# Reviewing a minibinder against a SEC-C domain-containing protein

The binder covers an exposed β-strand edge, the helix beside it and several surrounding loops on a SEC-C domain-containing protein from Bacilli. This surface combines open backbone hydrogen-bonding groups with hydrophobic, polar and charged side chains. Every structure and binding outcome described here is computed rather than measured.

Target sequence: MIELSHVKKQFNSLDGLKVISFIEKNKSIIIFFYFDATVAINGANFLINHKVQIEIPKNYPIGLPIVFEIGEKQVTNYSHINPDSKGTFCLGTELDIRRKIKPDYSLSKYVRIIAEFLGIYKYYRKYGVYPYGDREHGSLGILEAYKELFDVTTNQQVSSLMQVSKLKNGFRNKKCPCNSGIKFKKCHWSILSTIFSNPLELSQMKKDYNILKGG

Starting binder, 94 residues: RRRRPRVRELSSRPLSEDGRTIRALLRVDGTDAETYLNVPSRRRGGRRRRFFAVVIVMRRKGSPSASSSFSEDDFDLFRAITRFLLRRYAHLLR

Here is the predicted structure of the unmutated complex.
Amino acid sequence: MIELSHVKKQFNSLDGLKVISFIEKNKSIIIFFYFDATVAINGANFLINHKVQIEIPKNYPIGLPIVFEIGEKQVTNYSHINPDSKGTFCLGTELDIRRKIKPDYSLSKYVRIIAEFLGIYKYYRKYGVYPYGDREHGSLGILEAYKELFDVTTNQQVSSLMQVSKLKNGFRNKKCPCNSGIKFKKCHWSILSTIFSNPLELSQMKKDYNILKGG
Amino acid sequence: RRRRPRVRELSSRPLSEDGRTIRALLRVDGTDAETYLNVPSRRRGGRRRRFFAVVIVMRRKGSPSASSSFSEDDFDLFRAITRFLLRRYAHLLR
């Protein structure tokens, strides 16, 4: 469980932001802060001075933070602002985020993700394109993330790999579940073995598969 | 002729398993800058996409607050930092 003192220590030590206040709730810790950073993308420089709120669940990193802009909002008319009452940032799929913050799950990595998100927003507003592609929303975004993770091109390949419930050494010489015809050990054994060795990644894949099945 | 900012690396470490996201603490003309370099390598679909480098510069605590606009000195600083990081980690741009 994340403690208020731990969160205060981390945020008060971070460069590139200024803390306005901390609020402790029963199940979360809220930080209000503003950025003091610059993002350079492909030679273009963008000042990042936004005021934001991050709400960190006390069970972090099992639960992930919620982030949105406060005060006079600079991020407007943007597909990666969720249509909820707060206007929460869509920083990527939960899989995308977990892969960026592992293995230590430091809050400084999370702050970097937010700064990058804001810089990419400004880049998109200036040039009308994303610097390295755009993630779809909802189940389509989840499918994209797993296609990238598994380096496969079809929804069926993703589904077949996500359905793997256990890894046994005896499966390594059998055909890969992706149906490529290649032996498992020479195909997707390595990436699935990595996922199965990390409880947070395995839990994320099971959650994502349930979402894809229901949708 | 204006002097270019001097940049040296105080420390660095990879933040990602593929080594393509790096945190570097730099000294720039007597001021420390916490920086991040991200060079995505993956391609989408069957087409090769340009590699982009994303550099994030975090202003040190206790420095004057950022203004709403860039000065010429700010541009010089960011260009020097960006140039330094891209040269030092040029192997990521291949």

The binder's fourth strand pairs with the target's strand at Thr38 and Ala40. Nearby binder side chains reach the target helix carrying Lys109, Arg112 and Glu116, while binder loops meet the target around Asp15, Asp36 and Tyr132. Each mutant is compared with the running best, initially the starting design.

## 1. F75L

F75L is predicted to destabilize the complex severely. Phe75, in the binder's first helix, only grazes target Asn45, yet the leucine mutant has no reliable bound arrangement. That marginal contact does not explain so large a loss, and Phe75 stays.

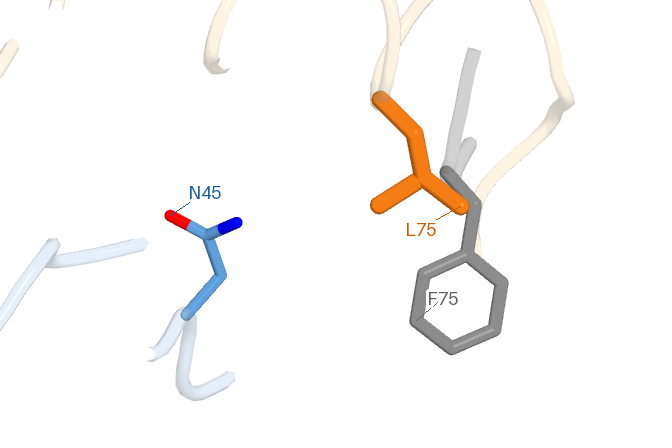
F75L beside target Asn45, with the old side chain in gray, the new one in orange and the target in blue. These views use one predicted model apiece and draw its polar contacts as dashes; the discussion ignores those that don't recur across predictions.

## 2. S63E

A large destabilization is predicted for S63E, which is dropped. Binder Ser63 sits in a loop, just within reach of target Lys18. Glutamate might seem a natural partner for lysine, but the binder's placement becomes uncertain, for reasons the contacts leave open.

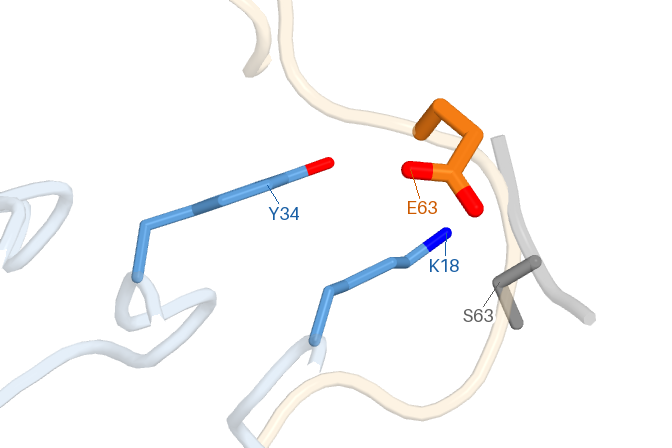
S63E laid onto the earlier pose, with target Lys18 and Tyr34.

## 3. R49N

R49N is predicted to destabilize the complex greatly. Arg49, in a binder loop, brushes target Tyr132 and Gly133. With the shorter, neutral asparagine, no dependable binding mode emerges. Such light contacts offer little explanation, and arginine is retained.

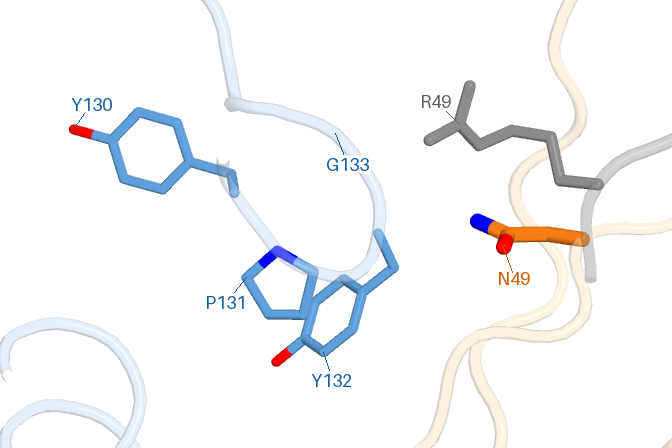
R49N near target Tyr130, Pro131, Tyr132 and Gly133.

## 4. F70D

The prediction for F70D is a much less stable complex. From a binder loop, Phe70 rests against target Thr38, Asn45, Phe46 and Leu47, whereas the aspartate mutant cannot be placed with confidence. A small, charged group is probably a poor cover for this partly hydrophobic patch, since it must shed water to sit there. Phe70 is kept.

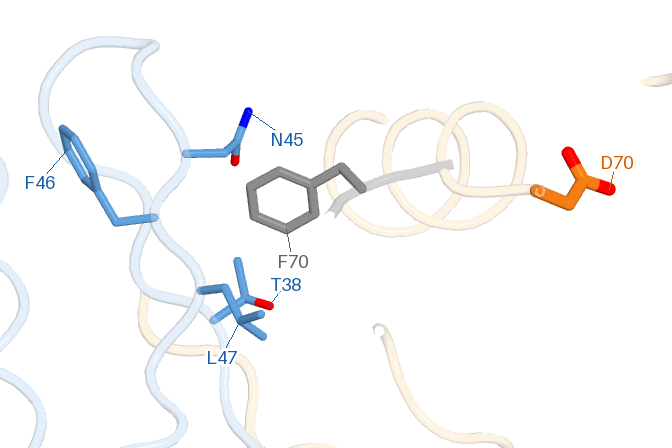
F70D laid onto the earlier pose, with target Thr38, Asn45, Phe46 and Leu47.

## 5. S69V

S69V is predicted to destabilize the complex sharply and is set aside. Binder Ser69 makes only glancing contact with target Leu47, and valine leaves the docking unresolved. A branched side chain may disturb the shape of this loop, though the contacts themselves give no clear cause.

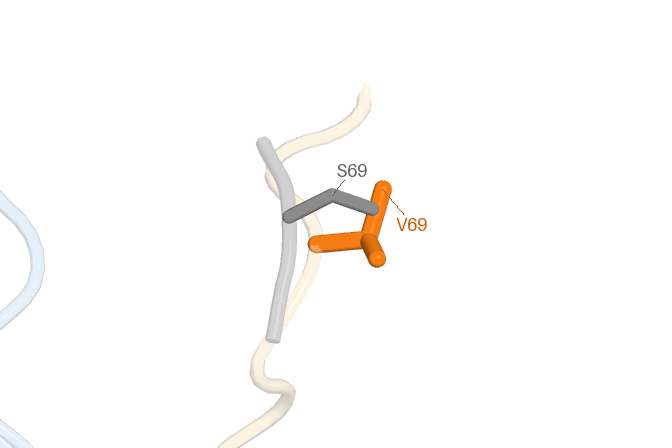
S69V laid onto the earlier pose, with no target residue close enough to draw.

## 6. V54L

With V54L, predicted stability falls steeply. Val54, on the binder's pairing strand, fits against target Ile41 and Glu116. Leucine reaches farther and lacks the branch at the β-carbon that suits valine to strands. Either difference could explain why the mutant finds no convincing fit, and it is not carried forward.

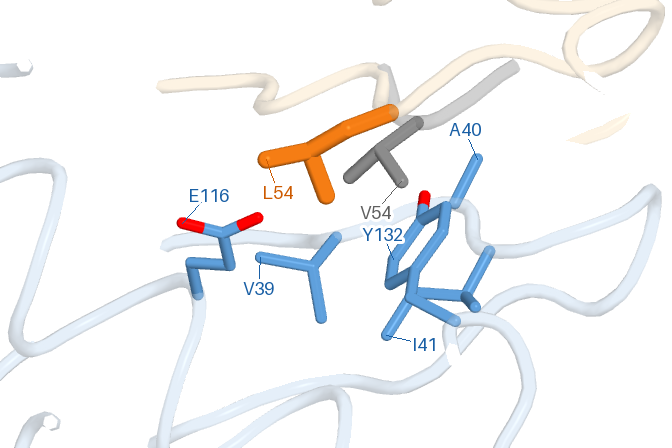
V54L among target Val39, Ala40, Ile41, Glu116 and Tyr132.

## 7. I56V

I56V is predicted to destabilize the complex strongly. On the same binder strand, Ile56 spans the target's strand and helix, touching Val39, Arg112 and Glu116. Valine keeps the β-branch but is a carbon smaller, and the bound position becomes unreliable. Isoleucine's extra reach appears to matter, and it stays.

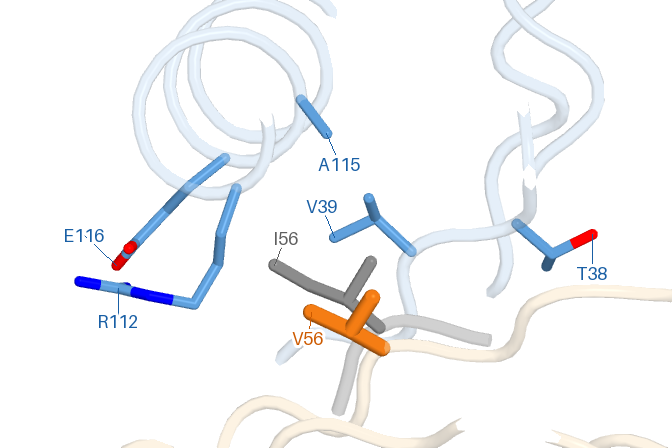
I56V laid onto the earlier pose, with target Thr38, Val39, Arg112, Ala115 and Glu116.

## 8. R49E

R49E brings a large predicted destabilization and is discarded. It reverses the charge where the binder loop skims target Tyr132 and Gly133, leaving no well-defined complex. Neither target residue is charged, so those contacts do not readily explain the effect.

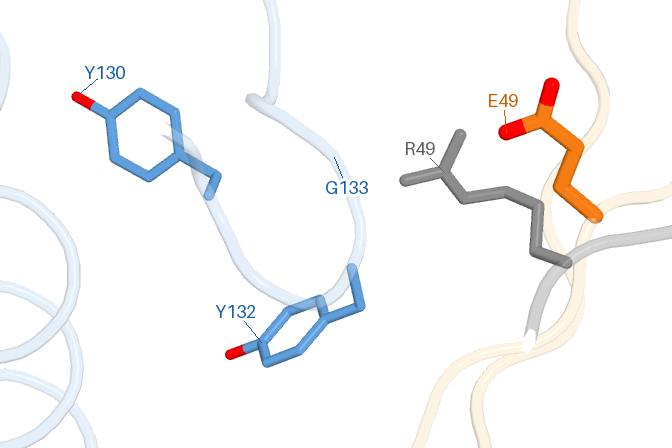
R49E near target Tyr130, Tyr132 and Gly133.

## 9. R49K

R49K is also predicted to destabilize the complex severely. Lysine preserves the binder's positive charge near target Tyr132 and Gly133, yet gives no trustworthy placement. Taken with asparagine and glutamate, this suggests that something particular to arginine matters, perhaps its flat guanidinium group. Its faint contacts cannot confirm that. Arg49 remains.

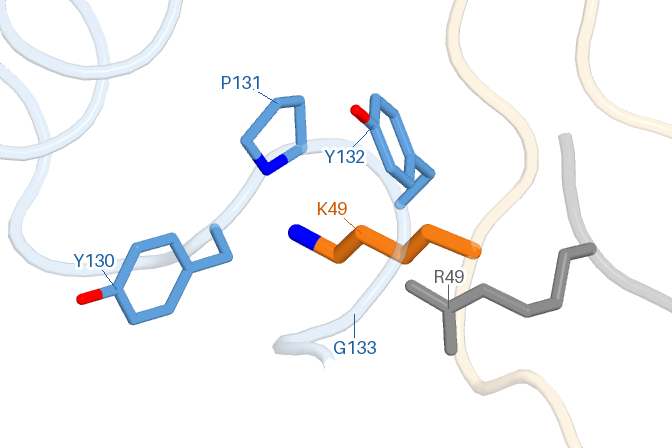
R49K near target Tyr130, Pro131, Tyr132 and Gly133.

## 10. V55L

The complex is predicted to be far less stable with V55L. Binder Val55 hydrogen-bonds to target Ala40, backbone to backbone. Leucine could make the same bond in principle, so the loss of a credible pose may reflect its bulk or its weaker preference for strands. The starting design is still the running best.

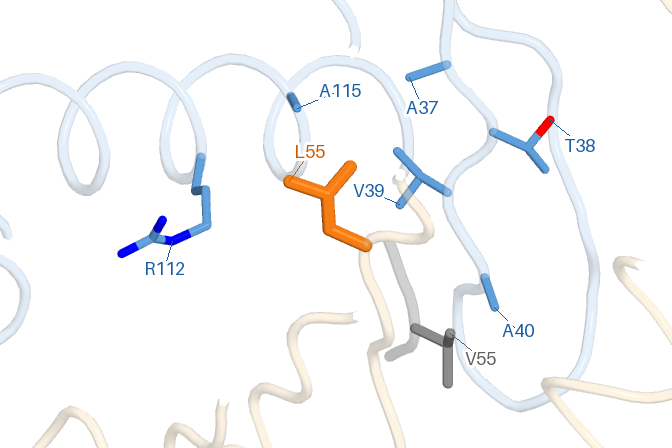
V55L with target Ala37, Thr38, Val39, Ala40, Arg112 and Ala115.

## 11. F78T

F78T is predicted to stabilize the complex greatly, and the mutant becomes the running best. In the binder's first helix, Phe78 leans on target Thr38. Threonine instead hydrogen-bonds to it and rests against target Asn45, which suggests that a small hydroxyl-bearing side chain suits these polar neighbors better than an aromatic ring. Elsewhere, binder Thr21 gains contact with target Arg112 and binder Ile56 with target Ala115, so closer seating against the target helix may contribute.

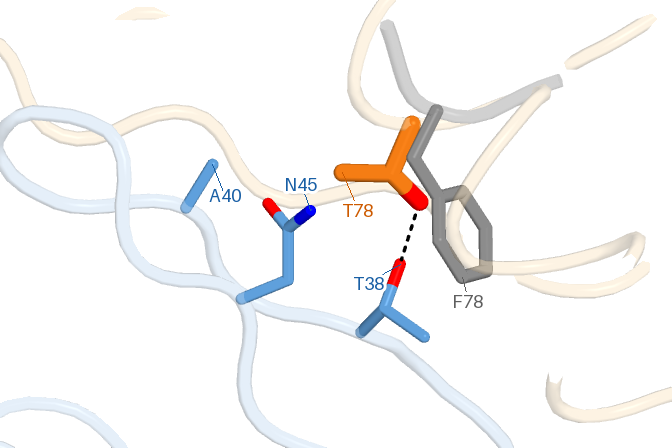
F78T beside target Thr38, Ala40 and Asn45.

## 12. M58L

Added to the F78T design, M58L is predicted to destabilize the complex heavily. Met58, on the binder's pairing strand, lies against target Asp15 and Gly16, while leucine holds no consistent target contact. The pose shifts: binder Phe52 and Val54 gain backbone bonds to target Asn42 and Ala40, but binder Thr21, Pro40 and Phe52 lose their packing against target Arg112, Tyr132 and Pro131, respectively. Methionine's flexible, unbranched chain probably reaches the loop more easily, and it is retained.

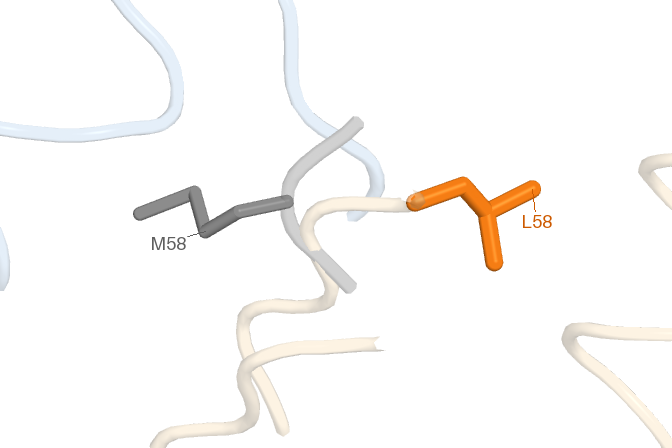
M58L with the old binder laid onto the new pose and no target residue close enough to draw.

## 13. V54T

V54T is predicted to stabilize the complex, and it joins F78T in the running best. Threonine has nearly valine's shape and preserves the packing against target Ile41 and Glu116. It adds hydrogen bonds to target Glu116 and Tyr132, and its backbone also bonds to Tyr132. Unlike leucine, it seems to fit the available space while satisfying polar neighbors.

Contacts also change farther away. Binder Phe70 gains a backbone bond to target Asp36, and binder Glu72 and Thr78 settle against target Leu47 and Thr38. Binder Arg59 gives up its backbone bonds to target Gly16 and Asp36, so the net benefit may not be purely local.

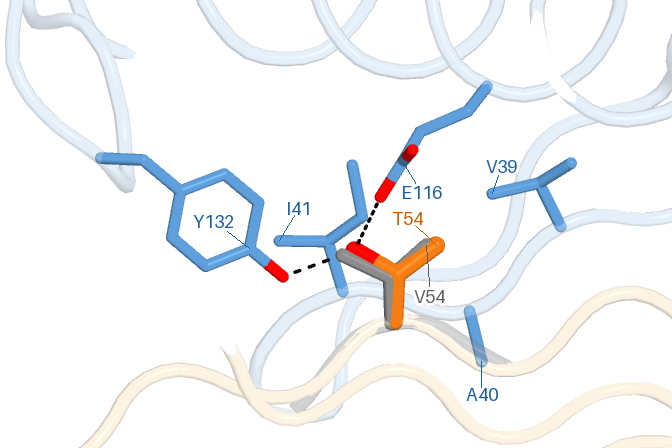
V54T among target Val39, Ala40, Ile41, Glu116 and Tyr132.

## 14. Y36G

A major destabilization is predicted for Y36G, which is not kept. Tyr36, on the binder's third strand, lies against target Arg112. Glycine removes that side chain, and the binder no longer has a clear position on the target. Lost packing and a more flexible strand are both plausible causes.

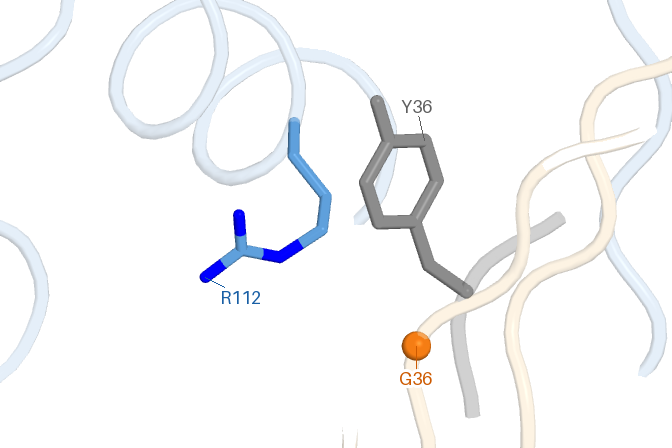
Y36G laid onto the earlier pose, with target Arg112.

## 15. T21Y

T21Y is predicted to destabilize the complex strongly. In the running best, Thr21 on the binder's second strand only just meets target Arg112, and tyrosine adds no real contact. Binder Arg59 recovers its backbone bonds, but binder Glu34, Phe70 and Glu72 lose interactions with target Asp15, Asp36 and Leu47, respectively. The ring may act indirectly by altering how the binder sits. Thr21 stays.

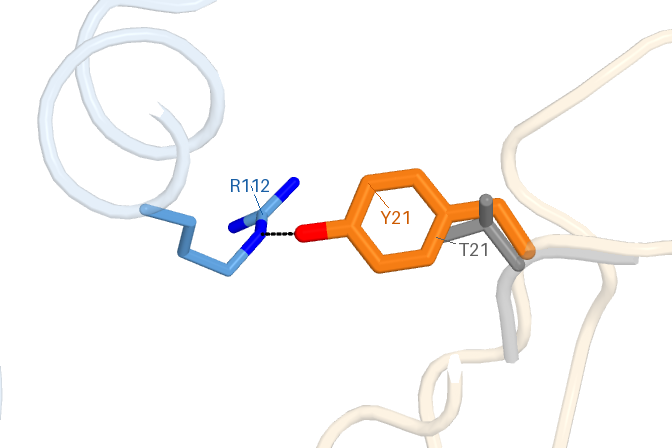
T21Y beside target Arg112.

## The final design

The best design overall carries F78T and V54T. It is predicted to form a much more stable complex than the starting design, with a confidently modelled interface.

Final sequence: RRRRPRVRELSSRPLSEDGRTIRALLRVDGTDAETYLNVPSRRRGGRRRRFFATVIVMRRKGSPSASSSFSEDDFDLTRAITRFLLRRYAHLLR

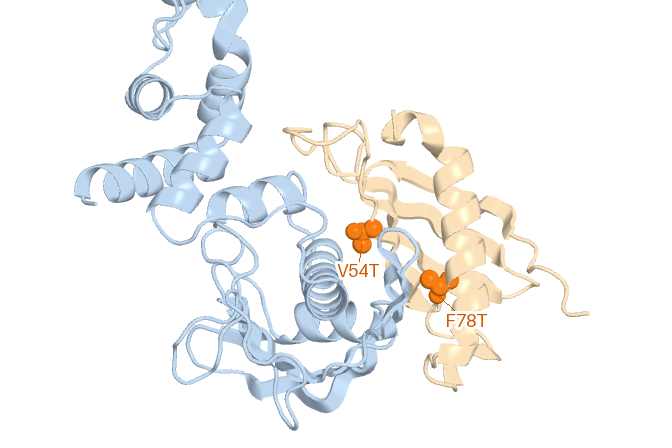
The whole final complex, with the target in pale blue, the binder in pale orange and the side chains changed by V54T and F78T as orange spheres.

## What this target wants from a binder

The predictions favor a binder strand whose Val55 and Val57 pair with the backbone of target Ala40 and Thr38. Along it, they prefer a compact, hydrogen-bonding threonine at 54, an isoleucine at 56 that reaches the target helix, and a flexible methionine at 58. In the binder's helix, a small polar side chain at 78 suits target Thr38.

Aromatic binder residues surround this core: Tyr36 against target Arg112, Phe52 against target Pro131 and Tyr132, and Phe70 along target Asp36 to Thr38. In the final model, binder Phe75 covers the patch around target Phe46 and Leu47 that Phe70 occupies at the start. At the rim, binder Glu17 and Arg60 form salt bridges with target Lys102 and Asp15, and binder Lys61 bonds to the target backbone at Leu14 and Leu17.

The predictions disfavor leucine at binder positions 54, 55, 58 and 75, shortening Ile56, and removing the ring at 36 or 70. They also favor keeping binder Thr21, Arg49, Ser63 and Ser69, whose light contacts are a poor guide to their sensitivity. Where a hydrophobic binder side chain faces polar target groups, a hydroxyl that adds hydrogen bonds without adding bulk is the best-supported change.